The target is a FERM domain-containing protein from the spiny-finned fishes (Euacanthomorphacea), and the stretch used here may be only one domain of it. FERM domains are best known for linking membrane proteins to the cell's actin skeleton.

Target sequence: MACFRGNQEEFYGEVLLLDERKITLTDEKGIKKSSKATAILQQVFSHLNMVEVKFFGLRFCDNKQRTHWLDPSKTLSQHRDLIGPPYIFYFGVKFYTEDPLKLKEETRWQFYLQVCQDVRRGRLPCPPHLRPRLFALMLQGEKMFVLFLQTPKKKNEMEEDHRGKKKKRLKKKKEVT

The binder's site is made mostly of two stretches of target helix, one running from about Pro100 to Val115 and the other from about Leu130 to Phe148. Loops around Tyr96 to Glu98, Leu124 to Pro127 and Thr151 to Lys153 complete it. Much of this surface is greasy, with leucines, methionines and aromatic rings, but charged and polar residues such as Glu105, Arg108, Arg133 and Gln140 sit among them.

The binder is a minibinder of 63 residues: two helices joined by a short loop, with a short tail at the end.

Starting design: MSVEEFNRMLRGTLREFEELMREAKEEIRSLRESGASEEEVQMAQNVYIALAIFYAFLPTLEF

Here is the predicted structure of the unmutated complex.
């Protein structure tokens, strides 16, 4: 019986990040069915420049649309419900810290993206009497980011008066890289 | 909107965050003292965690 191994053993997968970007996973990048989930996580953490890695994991969906966490101590092939190709993984927060203010900035940003996603999808469990205020404040917080981007940064560029504004803007243009 | 208007709105928003974060911490304490389930405590903790994560970034927006 002839053995056709080259194309049938090729791995293709994707990690969907919390910022809606993705990382491709291929044999060329060293990812196979015999790889452990930690190999994939290491590629994600390198991509995100993260060192506080213990809070995060990878999820996958089975053929019944149920989600599972990859077990980092197992190979991909040891996950009975994992389907593919393509093998689709979702990067996310698995363990929430009780004190997010102590996180490094890059780690807090991933927690922020996760919380925003959970709120938008209605997946953040909270006490019913606090829910309206929580949602209102989350929306107001998001509004502040939008308004920040739309607010002219006159402090850094110049005054609105034509004489001050023109002088500072010309100087700043020459200094900006 | 002006820088001054933005900063006033931001400071008001920060105070509202701080107030609800304080209320959520008090609810967590009250639930633990009353012997509530870990699930009930976690639900109150989710409020604090969500607000604290946002709160970590909002002050950096002040001009």
């Amino acid at each position: 019986m002839a053995c056709f191994r080259g194309n049938q053993e090729e791995f293709y997968g994707e990690v969907l990040l919390l910022d809606e970007r993705k990382i491709t996973l291929t044999d060329e990048k060293g990812i196979k069915k015999s790889s452990k989930a930690t190999a994939i996580l290491q590629q994600v953490f390198s991509h995100l420049n993260m060192v506080e890695v213990k809070f995060f994991g990878l999820r996958f969906c089975d053929n019944k649309q149920r989600t599972h966490w990859l077990d980092p101590s197992k190979t991909l092939s040891q996950h009975r419900d994992l389907i593919g190709p393509p093998y689709i993984f979702y990067f996310g927060v698995k363990f929430y810290t009780e004190d997010p203010l102590k996180l490094k900035e890059e780690t807090r940003w991933q927690f922020y993206l996760q919380v925003c996603q959970d709120v938008r999808r209605g997946r953040l469990p909270c006490p019913p009497h606090l829910r309206p205020r929580l949602f209102a404040l989350m929306l107001q917080g998001e509004k502040m980011f939008v308004l920040f981007l739309q607010t002219p940064k006159k402090k850094n560029e110049m005054e609105e008066d034509h004489r001050g504004k023109k002088k500072k803007r010309l100087k700043k243009k020459k200094e900006v890289t | 909107m002006s820088v001054e208007e933005f900063n006033r709105m931001l400071r008001g928003t920060l105070r509202e965050f701080e107030e609800l974060m304080r209320e959520a911490k008090e609810e967590i304490r009250s639930l633990r003292e009353s012997g509530a389930s870990e699930e009930e405590v976690q639900m109150a903790q989710n409020v604090y965690i969500a607000l604290a994560i946002f709160y970590a970034f909002l002050p950096t927006l002040e001009f």

Structures and outcomes alike are computed: a structure prediction model scores each interface, and nothing here has been tested in the lab. Each step tries one or more swaps on the best design so far.

The first step makes two swaps in helix 1, L20R and E23K. Leu20 lies against the target's Arg133 and Leu137, while Glu23 forms a salt bridge with Arg133. The pair is predicted to be strongly harmful, so the starting design stays the best. The binder settles in a different pose, where Arg20 reaches Pro127, Leu130 and His129 and Lys23 has no lasting contact. A likely reason is charge: two positive side chains replace a leucine and the acid that paired with Arg133. Which swap does more damage can't be told.

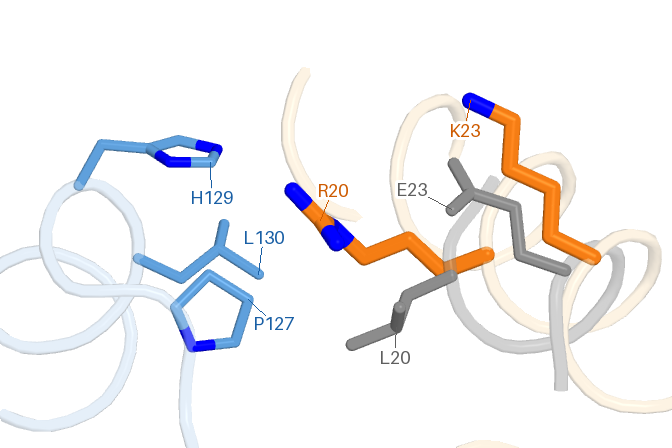
L20R and E23K, with the old binder laid onto the new pose: old side chains gray, new ones orange, and target residues including Pro127, His129 and Leu130 blue. In every panel, a dashed line is a polar contact in that particular model; the text goes by what most predictions agree on, which may be fewer bonds.

The next step combines F17M in helix 1 with F54Y in helix 2. Phe17 touches Leu137 and Gly141. Phe54 is deeply engaged, meeting Tyr112, Cys116, Met138, Gly141, Glu142 and Phe145. Together the swaps are predicted to be harmless but no improvement, and they are not kept. Met17 holds on to Leu137 alone; Tyr54 loses Cys116 and Phe145 but gains a hydrogen bond to Glu142. Perhaps the new polar contact makes up for the lost greasy ones.

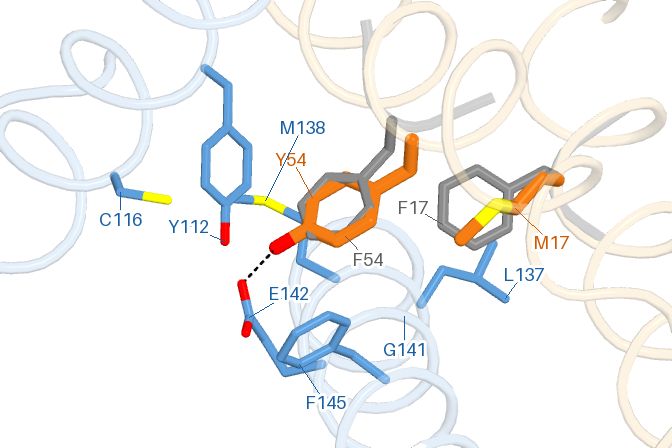
F54Y and F17M, beside target residues including Tyr112, Met138, Glu142 and Leu137.

Now two helix 1 positions become asparagine, E16N and L20N. Glu16 rests against the target's Leu137, an odd partner for an acid, and Leu20 touches Arg133 and Leu137. This version is superior by the score and becomes the best design so far. Asn16 now hydrogen-bonds to Gln140, and Asn20 keeps its contact with Leu137. An uncharged polar side chain probably suits the polar Gln140 better than an acid lying on leucine, though the two swaps can't be credited separately.

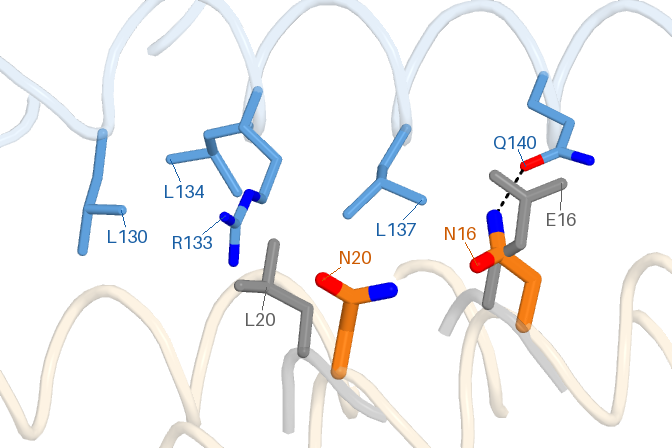
L20N and E16N, near the target's Arg133, Leu137 and Gln140.

Helix 1 is changed again with F6W and N16T. Phe6 sits among Met144, Leu147 and Phe148, and Asn16 holds its hydrogen bond to Gln140. The result is a poorer predicted binder, and both original residues stay. Trp6 meets the same three target residues as before, whereas Thr16 only grazes Leu137 and Gln140. The lost hydrogen bond may explain part of the drop, but the larger ring at position 6 can't be cleared.

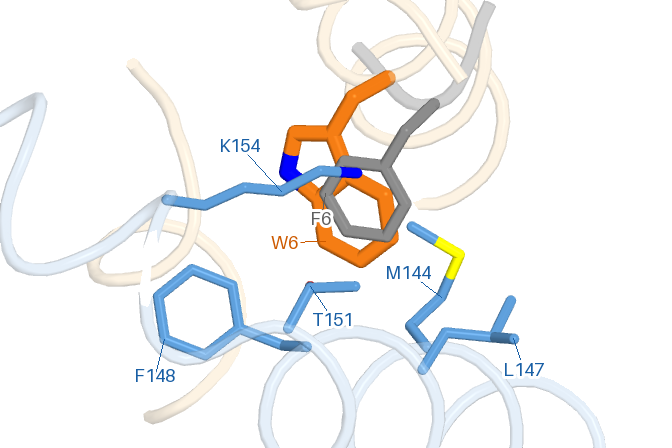
F6W, with target residues including Met144, Leu147 and Phe148.

Three swaps come next, all toward the end of the binder: F54Q, L61E and F63W. Phe54 packs against Tyr112, Val115, Cys116 and Met138; Leu61 against Met144, Phe145 and Phe148; and Phe63, in the tail, against Phe148, Thr151 and Lys153. By the score the triple is inferior, so the best design so far is unchanged. Gln54 keeps only Tyr112 and Met138, with a hydrogen bond to the backbone of Met138. Glu61 trades its greasy neighbors for a salt bridge with Lys153, and Trp63 shifts to Thr151 and Pro152. Putting polar groups where the target is greasy is a plausible cost, shared among the swaps in some unknown way.

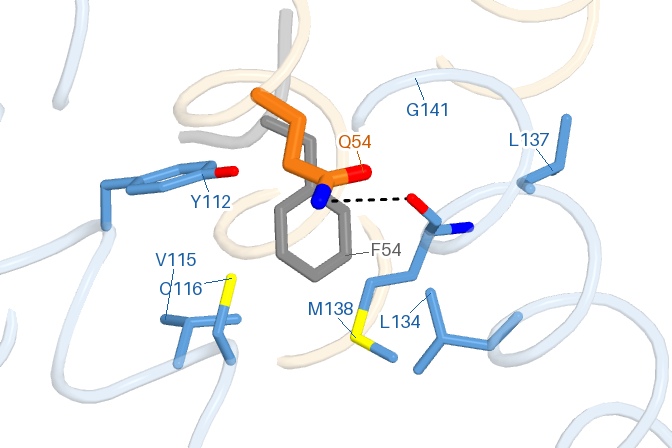
F54Q, facing target residues including Tyr112, Val115 and Met138.

In the following step, S2E alters the start of the chain, while A56F and L61S alter helix 2. Ser2 only brushes Thr151, Ala56 touches Arg108, and Leu61 has the three greasy partners just described. The combination is predicted to be harmless, with no gain to carry forward. Phe56 adds Leu101 to Arg108, while Glu2 and Ser61 make no lasting contact. The extra packing at 56 may offset what is lost at 61.

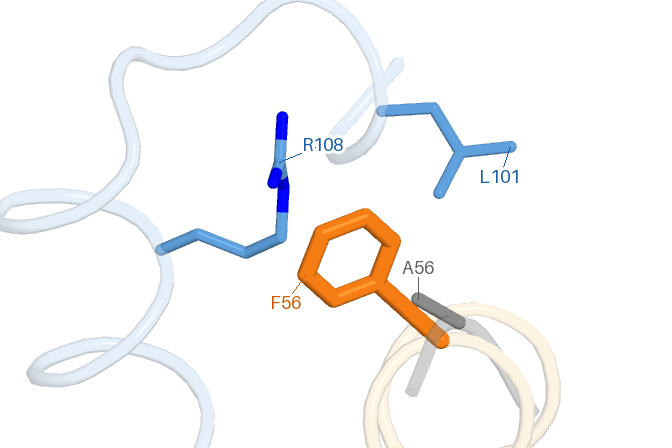
A56F, next to the target's Leu101 and Arg108.

M43W, F57K and F63G are tried together. Met43, early in helix 2, lies on Pro125, Cys126 and Pro127. Phe57 touches Arg108, Trp109, Tyr112 and Phe145, and Phe63 holds its usual place by Phe148, Thr151 and Lys153. The score hardly moves, and the design is not adopted. Trp43 covers the same three loop residues; Lys57 keeps Trp109 and Tyr112; Gly63 has little left to touch beyond a graze of Glu175. Why losing the ring at 63 costs so little here is not clear from the contacts, since Leu61 loses its partners too.

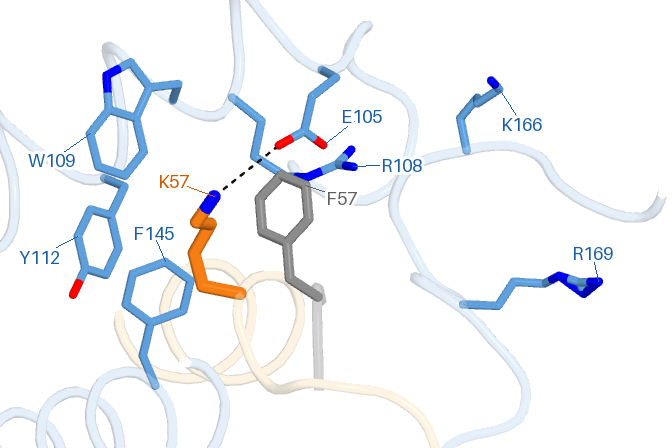
F57K, with target residues including Arg108, Trp109, Tyr112 and Phe145.

Two smaller greasy side chains are then brought in, L10V in helix 1 and F63L in the tail. Leu10 packs on Met144, and Phe63 on Phe148, Thr151 and Lys153. The change is predicted to be harmful and is dropped. Val10 hardly reaches Met144, and Leu63 lets go of Lys153; Phe6 also loses Met144. Less greasy bulk around Met144 is a reasonable explanation, though the tail swap may contribute.

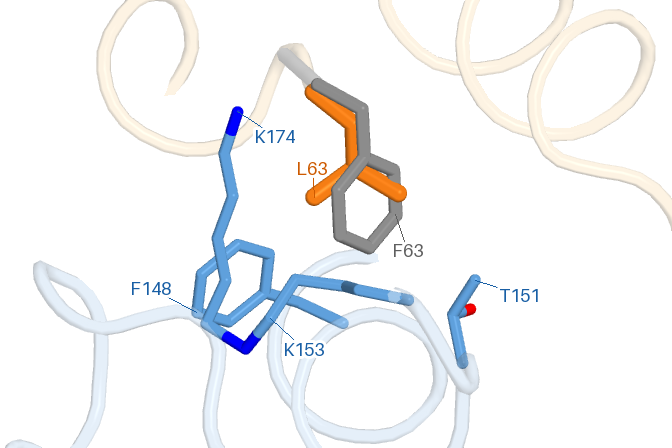
F63L, near the target's Phe148, Thr151 and Lys153.

F17N and F57D follow, each removing an aromatic ring. Phe17 touches Leu137 and Gly141; Phe57 touches Arg108, Trp109, Tyr112 and Phe145. Even so, the pair is about level with the best design so far, which remains in place. Asn17 has no steady contact, and Asp57 gives up the greasy contacts for a salt bridge with Arg108. That opposite-charge pairing may compensate for the missing rings.

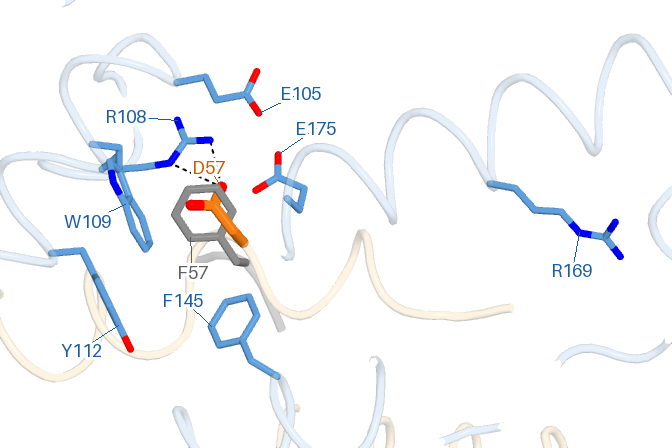
F57D, beside target residues including Arg108, Trp109 and Tyr112.

Next come V3P at the start of helix 1 and I53V and F54I in helix 2. Val3 only skims Thr151 and Pro152. Ile53 meets Pro100, Phe111 and Tyr112, and Phe54 meets Tyr112, Val115, Cys116 and Met138. This is a better predicted binder, and all three swaps are carried forward. Pro3 now packs on Thr151; Val53 reaches Tyr96, Pro100, Phe111 and Val115; Ile54 keeps Tyr112, Val115 and Met138. Compact greasy side chains may simply fit this greasy patch more neatly, but nothing separates the three contributions.

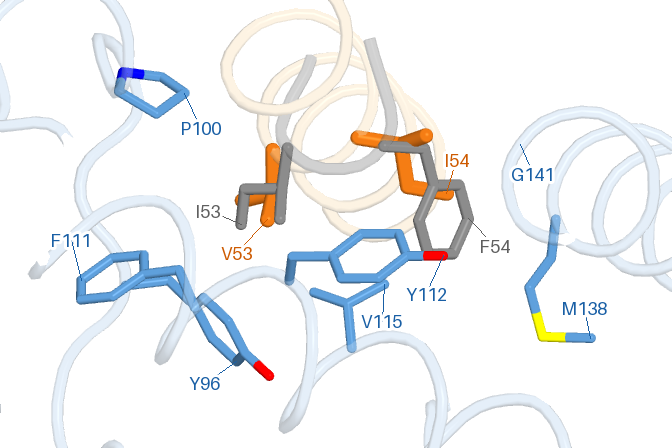
I53V and F54I, among target residues including Tyr96, Pro100, Phe111, Val115 and Met138.

F6Y in helix 1 is paired with A50S in helix 2. Phe6 still packs on Met144, Leu147 and Phe148, and Ala50 lightly touches Val115, Leu124 and Leu134. The two swaps are predicted to be harmless, and neither is kept. Tyr6 retains all three partners and adds a hydrogen bond to the backbone of Met144, while Ser50 touches just what alanine did. Both changes are small in size, which fits the flat result.

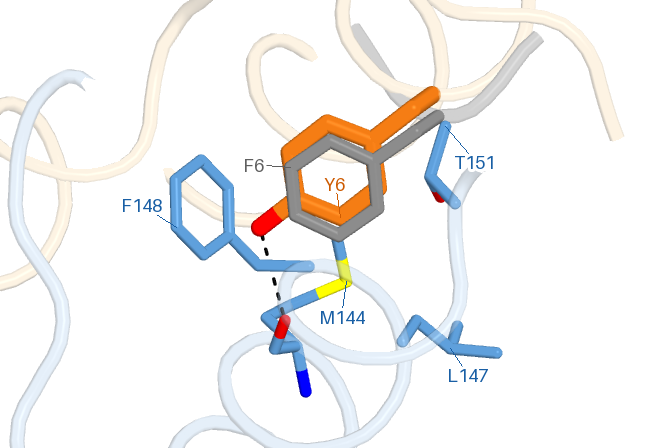
F6Y, with the target's Met144, Leu147, Phe148 and Thr151.

The trio L10M, F57Q and F63I follows. Leu10 packs on Met144; Phe57 on Trp109, Tyr112 and Phe145; Phe63 on Phe148, Thr151 and Lys153. It is inferior by the score, and the best design so far stands. Met10 keeps Met144, Gln57 keeps its partners and adds Arg108, and Ile63 loses only Lys153. These contacts don't account for the drop.

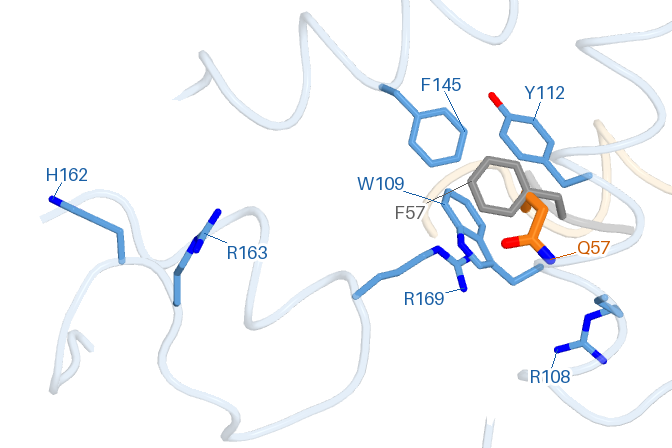
F57Q, facing target residues including Arg108, Trp109, Tyr112 and Phe145.

S34A, M43A and T60E are made at once. Ser34, late in helix 1, touches nothing on the target. Met43 covers Pro125, Cys126 and Pro127, and Thr60, late in helix 2, packs on Glu105. The outcome is predicted to be harmful, so none is kept. Ala34 is as idle as serine was, Ala43 reaches only Cys126, and Glu60 lies close to Glu105 while also touching Lys166. The likely costs are the shorter side chain at 43 and two like charges at 60.

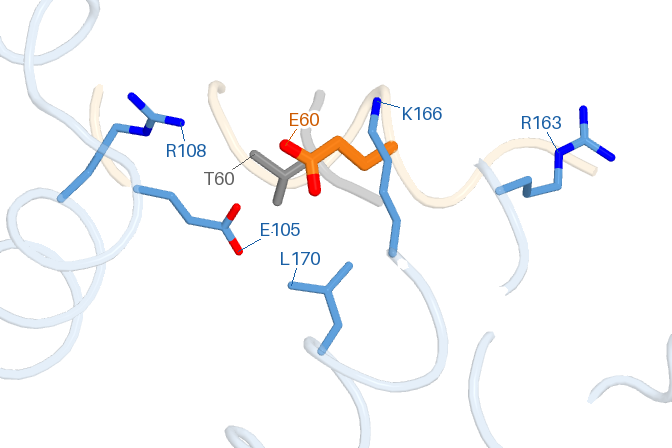
T60E, near target residues including Glu105 and Lys166.

Neighbors in helix 2 change together in I49R and A50V. Ile49 packs on Tyr96 and Glu98, and Ala50 makes its light contacts with Val115, Leu124 and Leu134. The design comes out about even and is set aside. Arg49 keeps only Tyr96, whereas Val50 packs on Val115, Val119, Leu124 and Leu134. Extra greasy contact at 50 may balance the loss at 49.

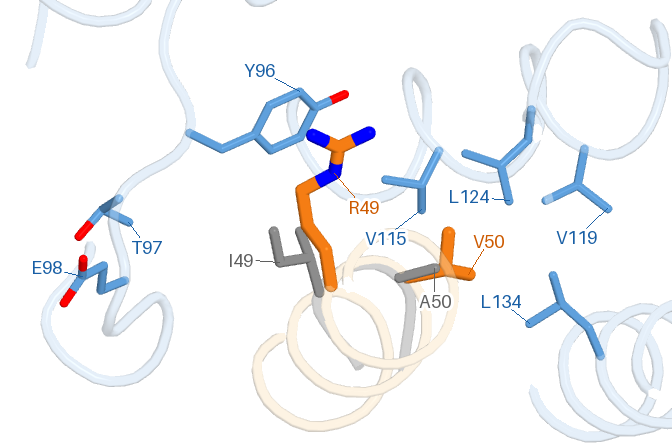
A50V and I49R, with target residues including Tyr96, Glu98, Val115 and Leu134.

V47I in helix 2 joins F63H in the tail. Val47 touches Leu130, and Phe63 has its familiar three partners. The pair is a poorer predicted binder, and both originals remain. Ile47 actually gains Cys126, Pro127 and Leu134, and His63 keeps Phe148, Thr151 and Lys153. The listed contacts of the two residues give no explanation.

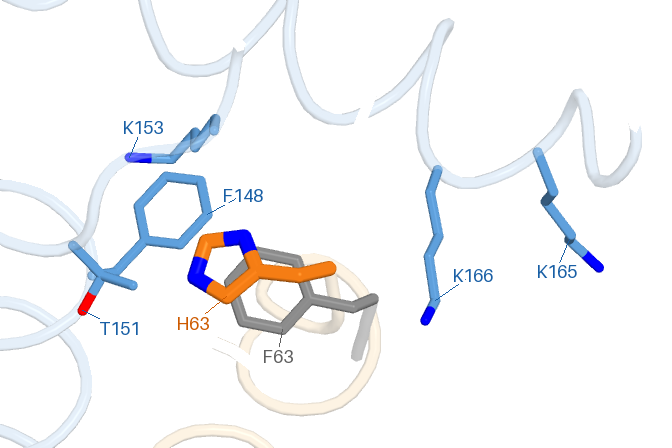
F63H, beside the target's Phe148, Thr151 and Lys153.

The swaps F17Y, L51R and A56S are tested together. Phe17 touches Leu137; Leu51 packs on Leu134 and Leu137; Ala56 packs on Pro100 and Leu101, and its backbone hydrogen-bonds to Arg108. The triple is predicted to be harmful, and the best design so far is kept. Tyr17 gains Gly141 and a hydrogen bond to the backbone of Leu137, Arg51 loses Leu134 and lies near Arg133, and Ser56 touches only Arg108. Placing one positive charge near another, in a spot that held a leucine, is the most obvious problem, but the trial doesn't isolate it.

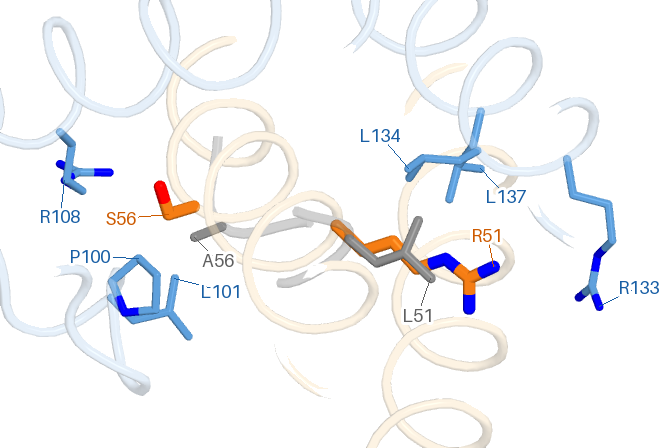
A56S and L51R, with target residues including Pro100, Leu101, Arg108, Arg133 and Leu134.

The overall best is therefore the design carrying E16N, L20N, V3P, I53V and F54I, which is predicted to be far superior to the starting design.

Final design: MSPEEFNRMLRGTLRNFEENMREAKEEIRSLRESGASEEEVQMAQNVYIALAVIYAFLPTLEF

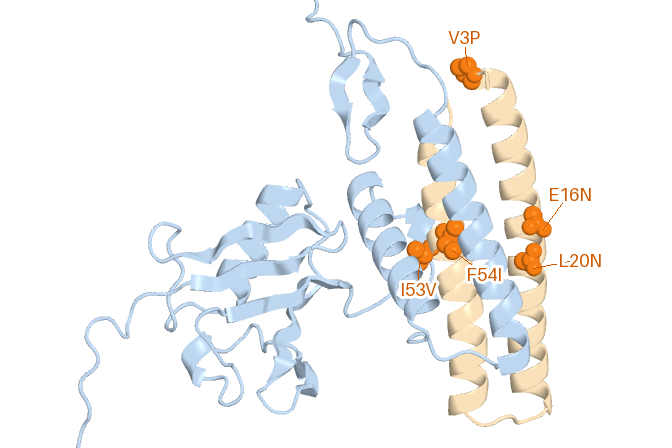
The whole final complex, target pale blue and binder pale orange, with the side chains that differ from the start shown as orange spheres.

What this target wants, as far as the predictions favor it, is a greasy two-helix face with a few well-placed polar contacts. In helix 1, position 6 wants an aromatic ring against Met144, Leu147 and Phe148: phenylalanine serves, and tyrosine looks tolerable. Leucine is the safest choice at 10. Asparagine is favored at 16, by Gln140, and at 20, where it also hydrogen-bonds to Arg133 in the final design. Glu23 should stay acidic to pair with Arg133, and extra positive charge near that arginine, at 20, 23 or 51, is best avoided.

In helix 2, position 43 wants a large greasy side chain over Pro125 to Pro127, methionine or perhaps tryptophan. Leucine at 51 and compact greasy residues at 53 and 54 suit the neighboring surface, while glutamine at 54 appears in a losing combination. An acid at 60 risks repelling Glu105. Asn46, never varied, hydrogen-bonds to the backbone of Pro125 and is sensibly left alone.

Some positions are forgiving. Position 17 tolerates methionine or asparagine, and 57 accepts lysine or aspartate, although glutamine there belongs to a losing set. In the tail, Phe63 is the prudent choice, since tryptophan, leucine, isoleucine and histidine all appear in weaker predicted designs; yet glycine comes out level, so the ring may not be essential. Because every step combines swaps, these remain leanings about single positions, not proofs.